# Reading a nanobody interface with a thioesterase

The target is a thioesterase from Salinicoccus.

Target sequence: METIKTENGVVIEYPAGCGNAPRKFFLVEAVAAVLEKDGPFLEGAVTEEAQLPEIPGDIEKITMNSIITHGKDAAMECTLHFQSRASLEAGIFVTFKSAGKNVIRRVNIFRKAAE

Starting nanobody, numbered sequentially along the chain: QVQLVESGGGLVQAGGSLRLSCTASGRTDSIDAMAWFRQAPGKEREFLATVTWRYDMTYYMDSVKGRFTISRDKGKNTVYLQMDSLKPEDTAVYYCTALDFLDIDLRYWGQGTQVTVSS

A model of the two together, with the target as the first chain:
């Protein structure tokens, strides 16, 4: 696992070797941009039709357990770690506008039900 | 619209070290990642390492991992390649590149700098 830290202090862990695919590095940076509310990045990287999910303000770490890309589609299995509550496991599915440009057209998040 | 200028190449004995620099100018706000490639005589261009501009994520090919270190200085629009434990097989022209994530097929290239490692 490799680690980065956003400017607002959220830790992101991601799989080693993501850098052999520029789209995977883009996805890690897109997660960071969402957590930081980086408007300039997101205006270029996300279409107006894409409905980005609201992100809880109490996330302290995201573990990106796996990142899979194929054509214009991607999926990420993540664990969201919170300051004062139980972690959540989520599947994040992304559709790009095309295979050759990193512009996100659609995001779907599926969360594991609490037990 | 991005110009890249490499420097720091030269002749070094095997086992030695060199530090390459690459300074970007022009539309540098469009740069999302920078990388180093090399091309030895008679061989295809080889990717070596990359660093992302915003979050400093790095990746290395196995052939250079542990010997080469990529780093960047955002304030100077500069990427570096620290090359340690150099071998004669590292002799090549080294190229700096820059990538805009919004168009992954568009990569800017420098003119290259020669590194020669003598035995």
């Amino acid at each position: 696992m490799e680690t980065i830290k956003t400017e607002n202090g959220v830790v992101i862990e991601y799989p080693a070797g993501c850098g052999n695919a520029p789209r995977k590095f883009f996805l890690v940076e897109a997660v960071a941009a969402v957590l930081e509310k980086d408007g300039p990045f997101l205006e270029g990287a996300v279409t107006e039709e894409a409905q980005l999910p609201e992100i809880p303000g109490d996330i302290e770490k995201i573990t990106m357990n796996s990142i899979i890309t194929h054509g214009k589609d991607a999926a990420m299995e993540c664990t969201l770690h919170f300051q004062s509550r139980a972690s959540l496991e989520a599947g994040i599915f992304v559709t790009f506008k095309s295979a050759g440009k990193n512009v996100i057209r659609r995001v779907n998040i599926f969360r594991k039900a609490a037990e | 619209q991005v110009q890249l200028v490499e420097s720091g190449g030269g002749l070094v004995q095997a086992g030695g070290s060199l530090r390459l620099s690459c300074t970007a100018s022009g539309r540098t706000d469009s740069i999302d990642a920078m990388a180093w490639f090399r091309q030895a005589p008679g061989k295809e261009r080889e990717f070596l390492a990359t660093v992302t501009w915003r979050y400093d994520m790095t990746y290395y090919m196995d052939s250079v991992k542990g010997r080469f270190t990529i780093s960047r200085d955002k304030g100077k629009n500069t990427v570096y390649l620290q090359m340690d434990s150099l071998k004669p097989e590292d002799t090549a022209v080294y190229y700096c590149t820059a990538l805009d994530f919004l168009d992954i097929d568009l990569r800017y290239w420098g003119q290259g700098t020669q590194v020669t490692v003598s035995s």

All structures and outcomes here are computed predictions, and none has been tested by experiment.

## Round 1: Y55K/D103E/I104L/D105E

Q: The binder's Y55, in CDR2, packs against target I4, E29, A32 and E36, hydrogen-bonding to E36. In CDR3, D103 forms a salt bridge with target K101, I104 rests on target G100, and D105 grazes it. What does Y55K/D103E/I104L/D105E do?

A: It ranks far worse than the starting design, which remains the baseline. No reliable pose emerges. Losing the ring at 55 may outweigh any attraction between lysine and the target's glutamates, but the swaps cannot be separated.

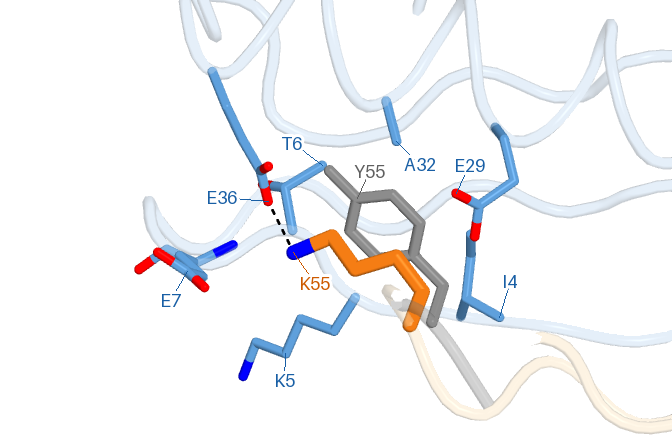
Y55K near target I4, E29, A32 and E36, with the old side chain gray, the new one orange and target residues blue. In every panel, a dashed line is a polar contact in that particular model; the text goes by what most predictions agree on, which may be fewer bonds.

## Round 2: Y55G/Y59K/F101M

Q: Besides Y55, the binder has Y59 in CDR2, lying on target G17, G19, N20 and F25, and F101 in CDR3, against target F26 and E29. How does Y55G/Y59K/F101M fare?

A: Predicted affinity falls sharply, and the binder cannot be placed with confidence. Stripping three aromatic rings probably removes too much packing surface.

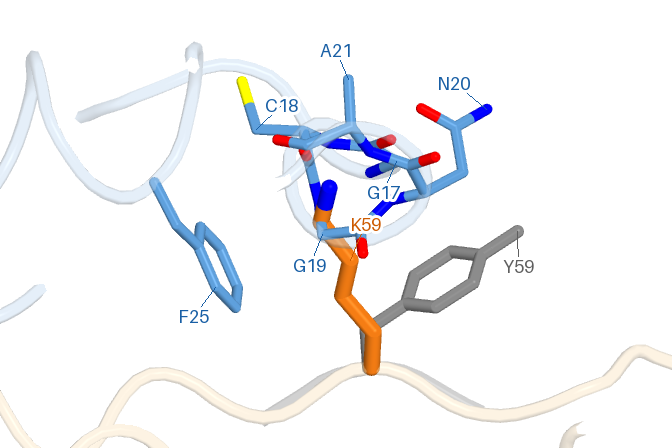
Y59K, overlaid on the baseline pose, near target G17, G19, N20 and F25.

## Round 3: Y55T/Y59Q/F101V/D105L

Q: What if Y55T/Y59Q/F101V/D105L replaces those same binder rings differently, along with the aspartate that skims target G100?

A: This too ranks far worse, without a dependable pose. The shared failure suggests that at least one ring matters, without showing which.

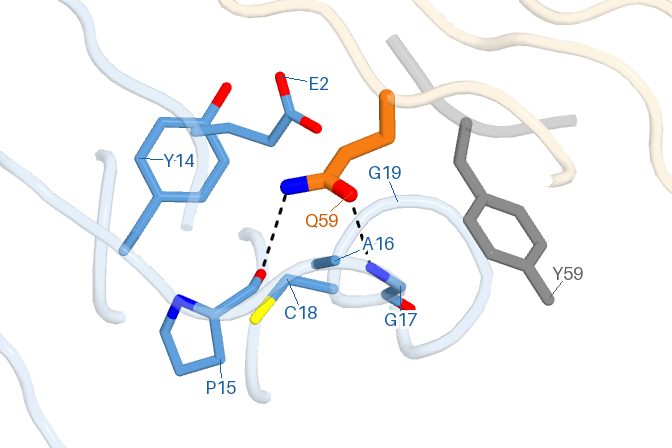
Y59Q near target Y14, G17 and G19.

## Round 4: F101W

Q: Binder F101 packs on target F26 and E29, with a backbone hydrogen bond to target N102. What happens with F101W?

A: The swap is predicted to strengthen binding and becomes the baseline. Tryptophan keeps those contacts, reaches target P22 and F25, hydrogen-bonds to E29 and adds a backbone-to-backbone bond with N102. Its larger ring and NH group seem well suited to a hydrophobic patch bordered by a carboxylate.

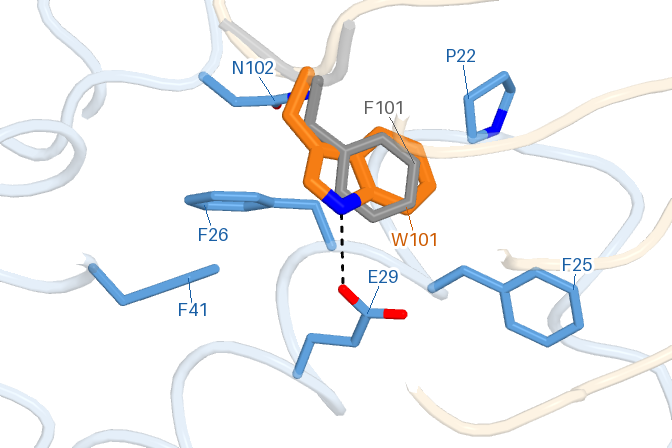
F101W among target P22, F25, F26, E29 and N102.

## Round 5: T52N/Y59P/L102F

Q: Binder T52, in CDR2, packs on target F25 and hydrogen-bonds to E29. Y59 covers the target's G17 to N20 stretch, while binder L102 brushes target G44 and G100 to V103. Where does T52N/Y59P/L102F land?

A: It ranks far worse, and the docking is uncertain. Proline removes a ring and constrains the backbone, making it a plausible culprit, though the other swaps may contribute.

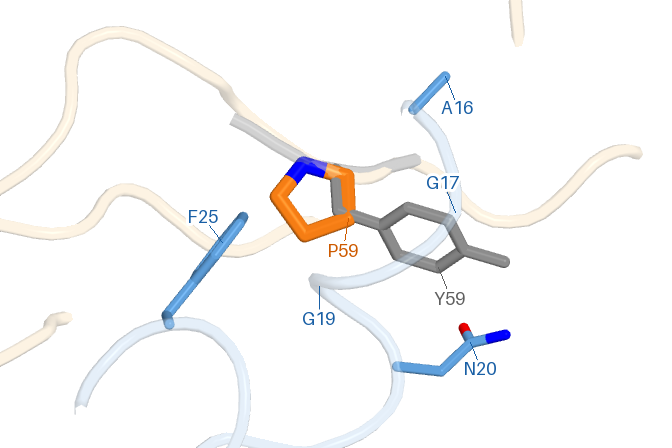
Y59P, overlaid on the baseline pose, near target G17, G19, N20 and F25.

## Round 6: R54T/D103T/I104L

Q: Binder R54, in CDR2, now forms salt bridges with target E36 and D38. D103 lightly touches target G100 and K101, and I104 packs on G100 with a backbone hydrogen bond. What follows from R54T/D103T/I104L?

A: Binding is predicted to weaken greatly, with no trustworthy pose. Threonine lacks arginine's charge and reach, a likely cost that this combination cannot isolate.

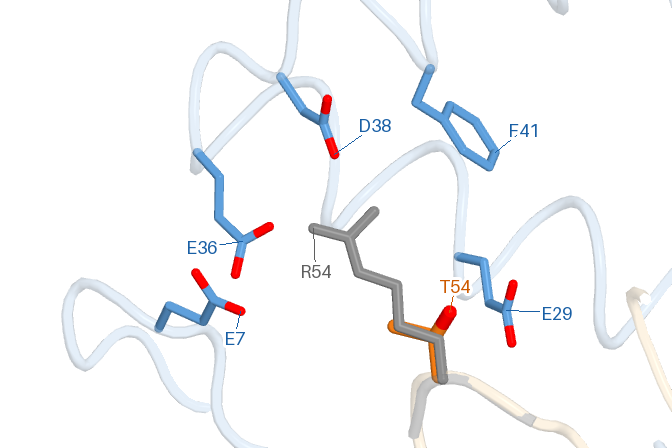
R54T, overlaid on the baseline pose, near target E7, E36 and D38.

## Round 7: L102K

Q: Binder L102 has only glancing contact with target G44 and G100 to V103. Does L102K matter?

A: Predicted affinity is about unchanged, so the baseline stays. Lysine skims nearly the same residues, suggesting that this side chain contributes little.

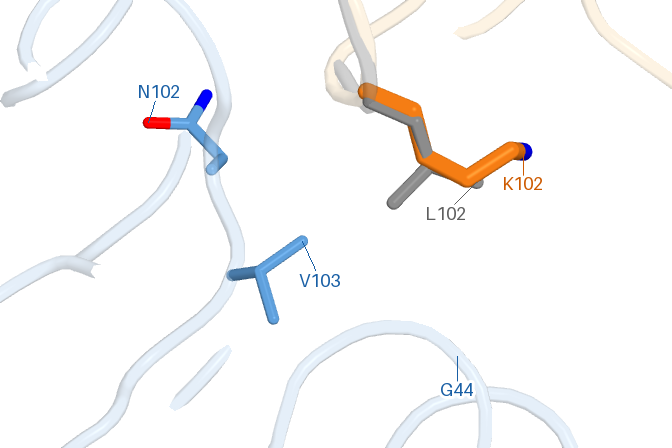
L102K near target G44, N102 and V103.

## Round 8: Y55F

Q: Binder Y55 packs on target I4, E29 and A32 and hydrogen-bonds to E36. What is the effect of removing its hydroxyl with Y55F?

A: The design ranks better, and the swap is carried forward. Phenylalanine keeps the packing and gives up the hydrogen bond. The contacts alone do not explain the gain, though the bond may not have repaid the cost of taking the hydroxyl out of water.

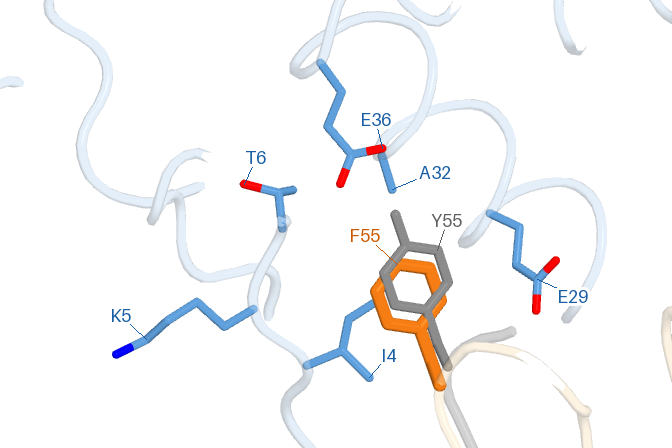
Y55F beside target I4, E29, A32 and E36.

## Round 9: D100N/L102A/I104L

Q: In CDR3, binder D100 has no lasting target contact, L102 now packs on target G44 and A45, and I104 rests on target G100. How does D100N/L102A/I104L compare?

A: Predicted affinity rises, and all three swaps join the baseline. Binder N100 still has no steady contact, and A102 just grazes target K101 and N102. L104 packs on target G100 and N102, with a backbone hydrogen bond to G100. The loop may sit better, but no single swap can be credited. I104L also appeared in two poorly ranked variants, so a losing combination need not condemn every member.

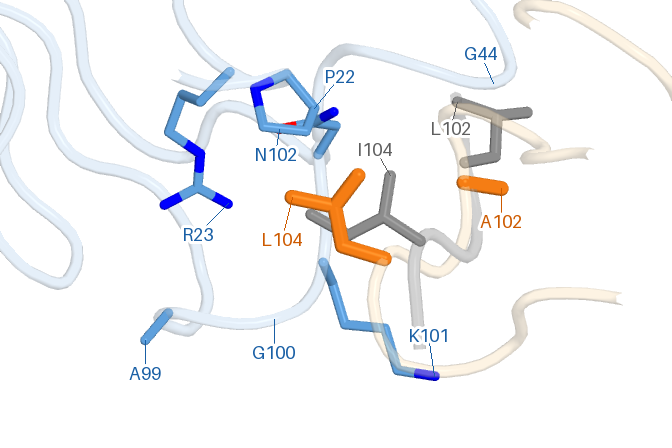
I104L and L102A near target G44, G100, K101 and N102.

## Round 10: Y59I

Q: Binder Y59 lies across target G17, G19, N20 and F25. What does Y59I alone do?

A: It ranks far worse. Isoleucine still touches G17, G19 and F25, and trades N20 for C18. Glycines leave the target's backbone exposed, and a flat ring probably covers that surface better than a branched side chain.

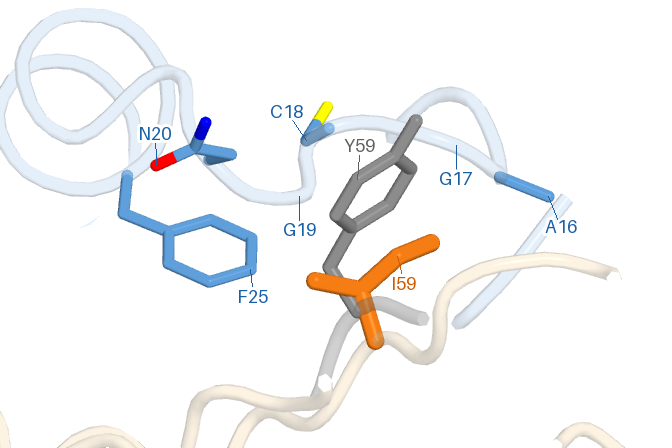
Y59I near target G17, C18, G19, N20 and F25.

## Round 11: T58F

Q: Binder T58, in CDR2, makes only faint contact with target E2 and F25. What comes of T58F?

A: The swap is predicted to weaken binding. Phenylalanine loses E2 and still only grazes F25, so the extra bulk buys no packing. These small contact changes leave the decline largely unexplained.

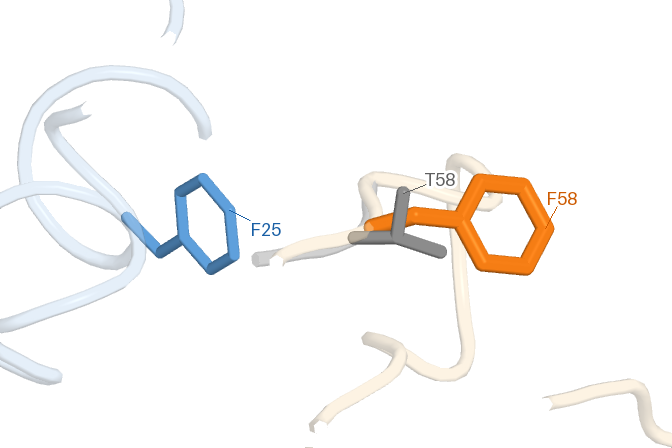
T58F with target F25.

## Round 12: L99A/L106K/R107P

Q: In CDR3, binder L99 packs on target P22, R107 brushes it, and L106 has no steady contact. How does L99A/L106K/R107P perform?

A: It ranks about level, and the baseline is retained. None of the new residues holds a target contact. Binder W101 trades target P22 for F41, while L104 loses its backbone bond to target G100 and its packing on N102. Those lost contacts appear dispensable or compensated.

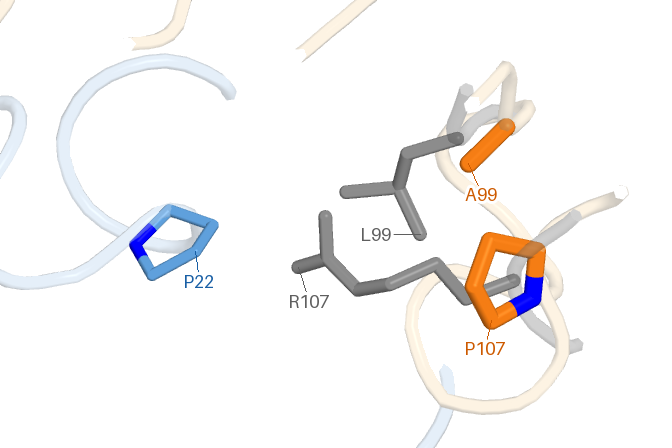
L99A and R107P near target P22.

## Round 13: R54N

Q: Binder R54 now forms salt bridges with target E7, E36 and D38. What happens when R54N puts a neutral polar group there?

A: Predicted affinity falls steeply, and no convincing pose remains. Asparagine can hydrogen-bond, but it is probably too short for this acidic cluster and offers no opposing charge.

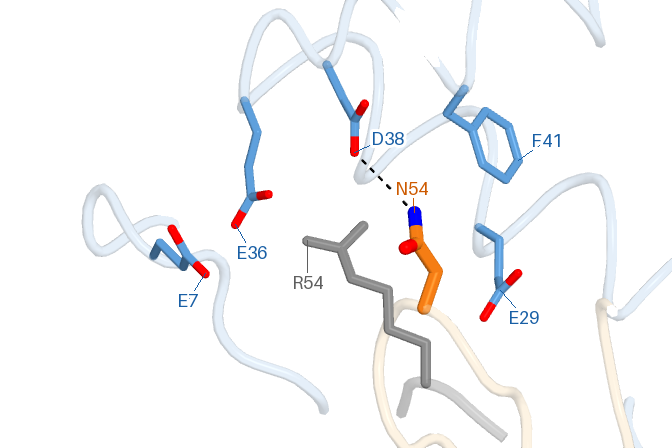
R54N near target E7, E36 and D38.

## Round 14: R54V

Q: And if R54V gives those same target carboxylates a small hydrophobic neighbor?

A: The design again ranks far worse and cannot be docked reliably. Threonine, asparagine and valine all lack a long, positively charged side chain, which points to the salt bridges as an anchor.

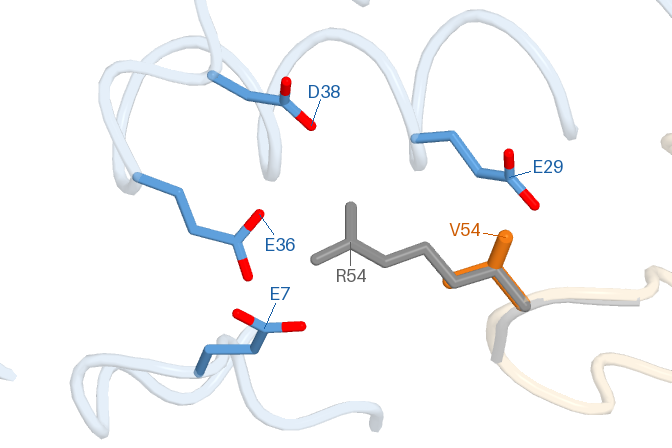
R54V, overlaid on the baseline pose, near target E7, E36 and D38.

## Round 15: F55W

Q: Binder F55 sits against target I4, E29 and A32. What does the larger ring of F55W bring?

A: It ranks worse, so phenylalanine stays. Tryptophan keeps the packing and reaches target E36, and binder T52 regains a hydrogen bond to E29. Added contacts do not account for a decline. Since tyrosine also trails phenylalanine, this spot may prefer a compact ring with no polar group.

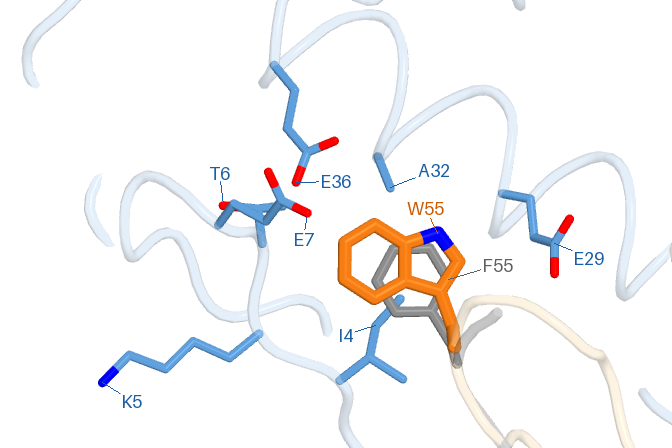
F55W beside target I4, E29, A32 and E36.

## Round 16: T52S

Q: Binder T52 packs on target F25. How much changes when T52S removes a methyl group?

A: Binding is predicted to weaken severely. Serine only skims F25 and E29, and binder Y59 loses its own packing on F25. The methyl seems to fill a small space that helps organize its neighbors.

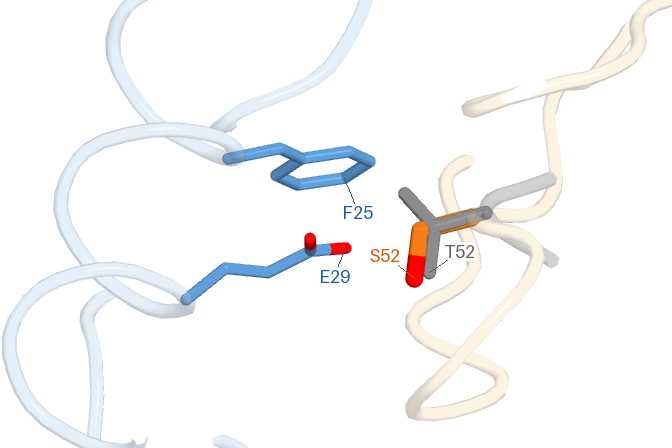
T52S near target F25 and E29.

## Round 17: T52E

Q: What about T52E, a longer, charged replacement for the binder threonine on target F25?

A: This ranks far worse as well. Glutamate still packs on F25 but brings a negative charge close to target E29. Binder R54 loses its bridge to E7, and M57 its packing on E29, consistent with repulsion disturbing CDR2.

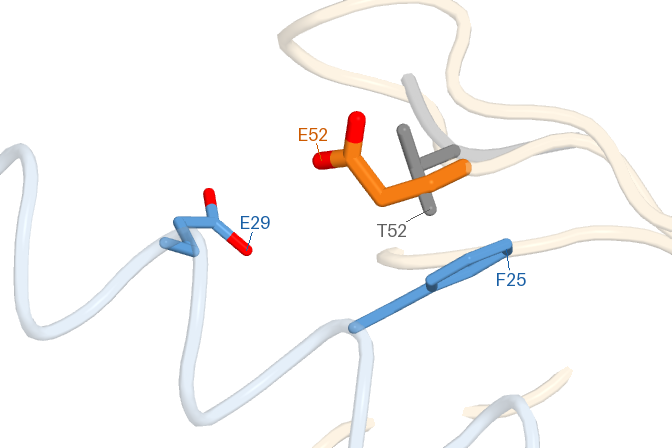
T52E near target F25 and E29.

## Round 18: D103F

Q: Binder D103 packs on target K101 and forms a salt bridge with it. What does D103F do?

A: Predicted affinity holds roughly steady, and the baseline keeps aspartate. Phenylalanine packs on K101 without the charge pair. Either that bridge is worth little or the ring compensates, in contrast to the replacements of R54.

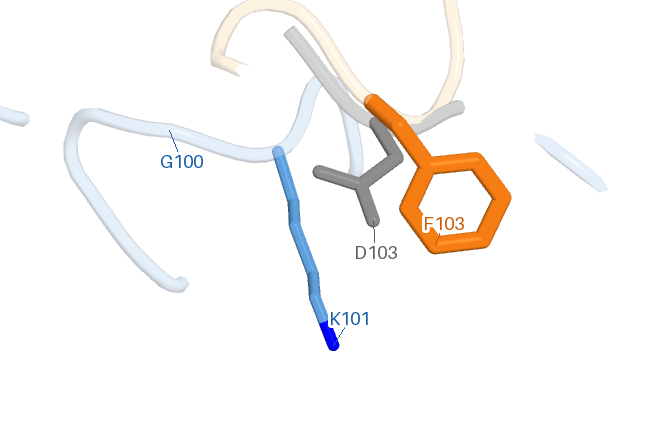
D103F near target G100 and K101.

## Round 19: D32S/A33L/L99A/D105N

Q: Binder D32 and A33, in CDR1, have no steady target contact. L99 packs on target P22, and D105 grazes target G100. How does D32S/A33L/L99A/D105N fare?

A: It ranks better and becomes the baseline. Binder S32, L33 and A99 make no lasting contact, and N105 still grazes G100. W101 loses target P22, while L104 loses its backbone bond to target G100 and its packing on N102. The contacts do not explain the gain. Altered loop shape or less negative charge near an acidic target might help, but no swap is isolated.

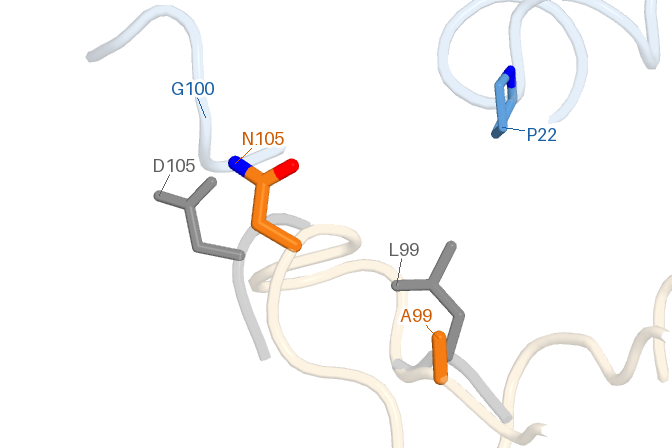
L99A and D105N near target P22 and G100.

## The resulting design

The best design overall carries D32S/A33L/Y55F/L99A/D100N/F101W/L102A/I104L/D105N. It ranks far better than the start, with a confidently predicted interface.

Final sequence: QVQLVESGGGLVQAGGSLRLSCTASGRTDSISLMAWFRQAPGKEREFLATVTWRFDMTYYMDSVKGRFTISRDKGKNTVYLQMDSLKPEDTAVYYCTAANWADLNLRYWGQGTQVTVSS

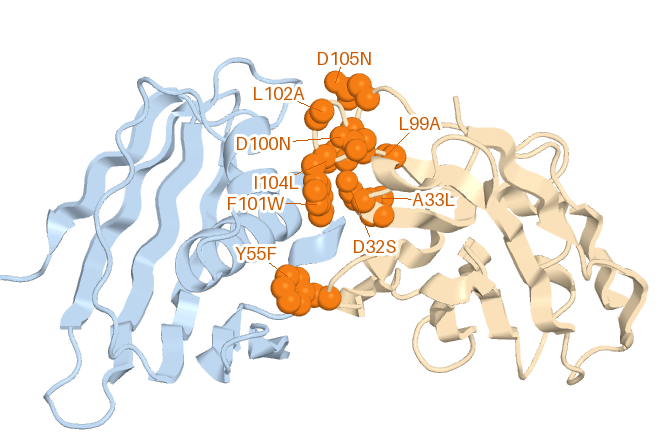
The whole final complex, with the target pale blue, the binder pale orange and side chains that differ from the start as orange spheres.

## What this target wants

The predictions favor an interface carried by CDR2 and position 101 of CDR3. In CDR2, they favor threonine at 52 against target F25, arginine at 54 among target E7, E36 and D38, and phenylalanine at 55 on target I4, E29 and A32. Tyrosine at 59 covers target G17, G19, N20 and F25. Binder M57 packs on target I4, Y14, F25, V28 and E29, though no swap tests it.

In CDR3, tryptophan at 101 is favored for covering target F25 and F26 while hydrogen-bonding to E29. The nearby side chains appear more forgiving: binder A102 ends with a backbone bond to target N102, D103 packs on target K101, and L104 on target P22.

The predictions argue against a smaller or acidic residue at binder 52, a short neutral one at 54, a bulkier ring at 55, a ring at 58, and losing the ring at 59.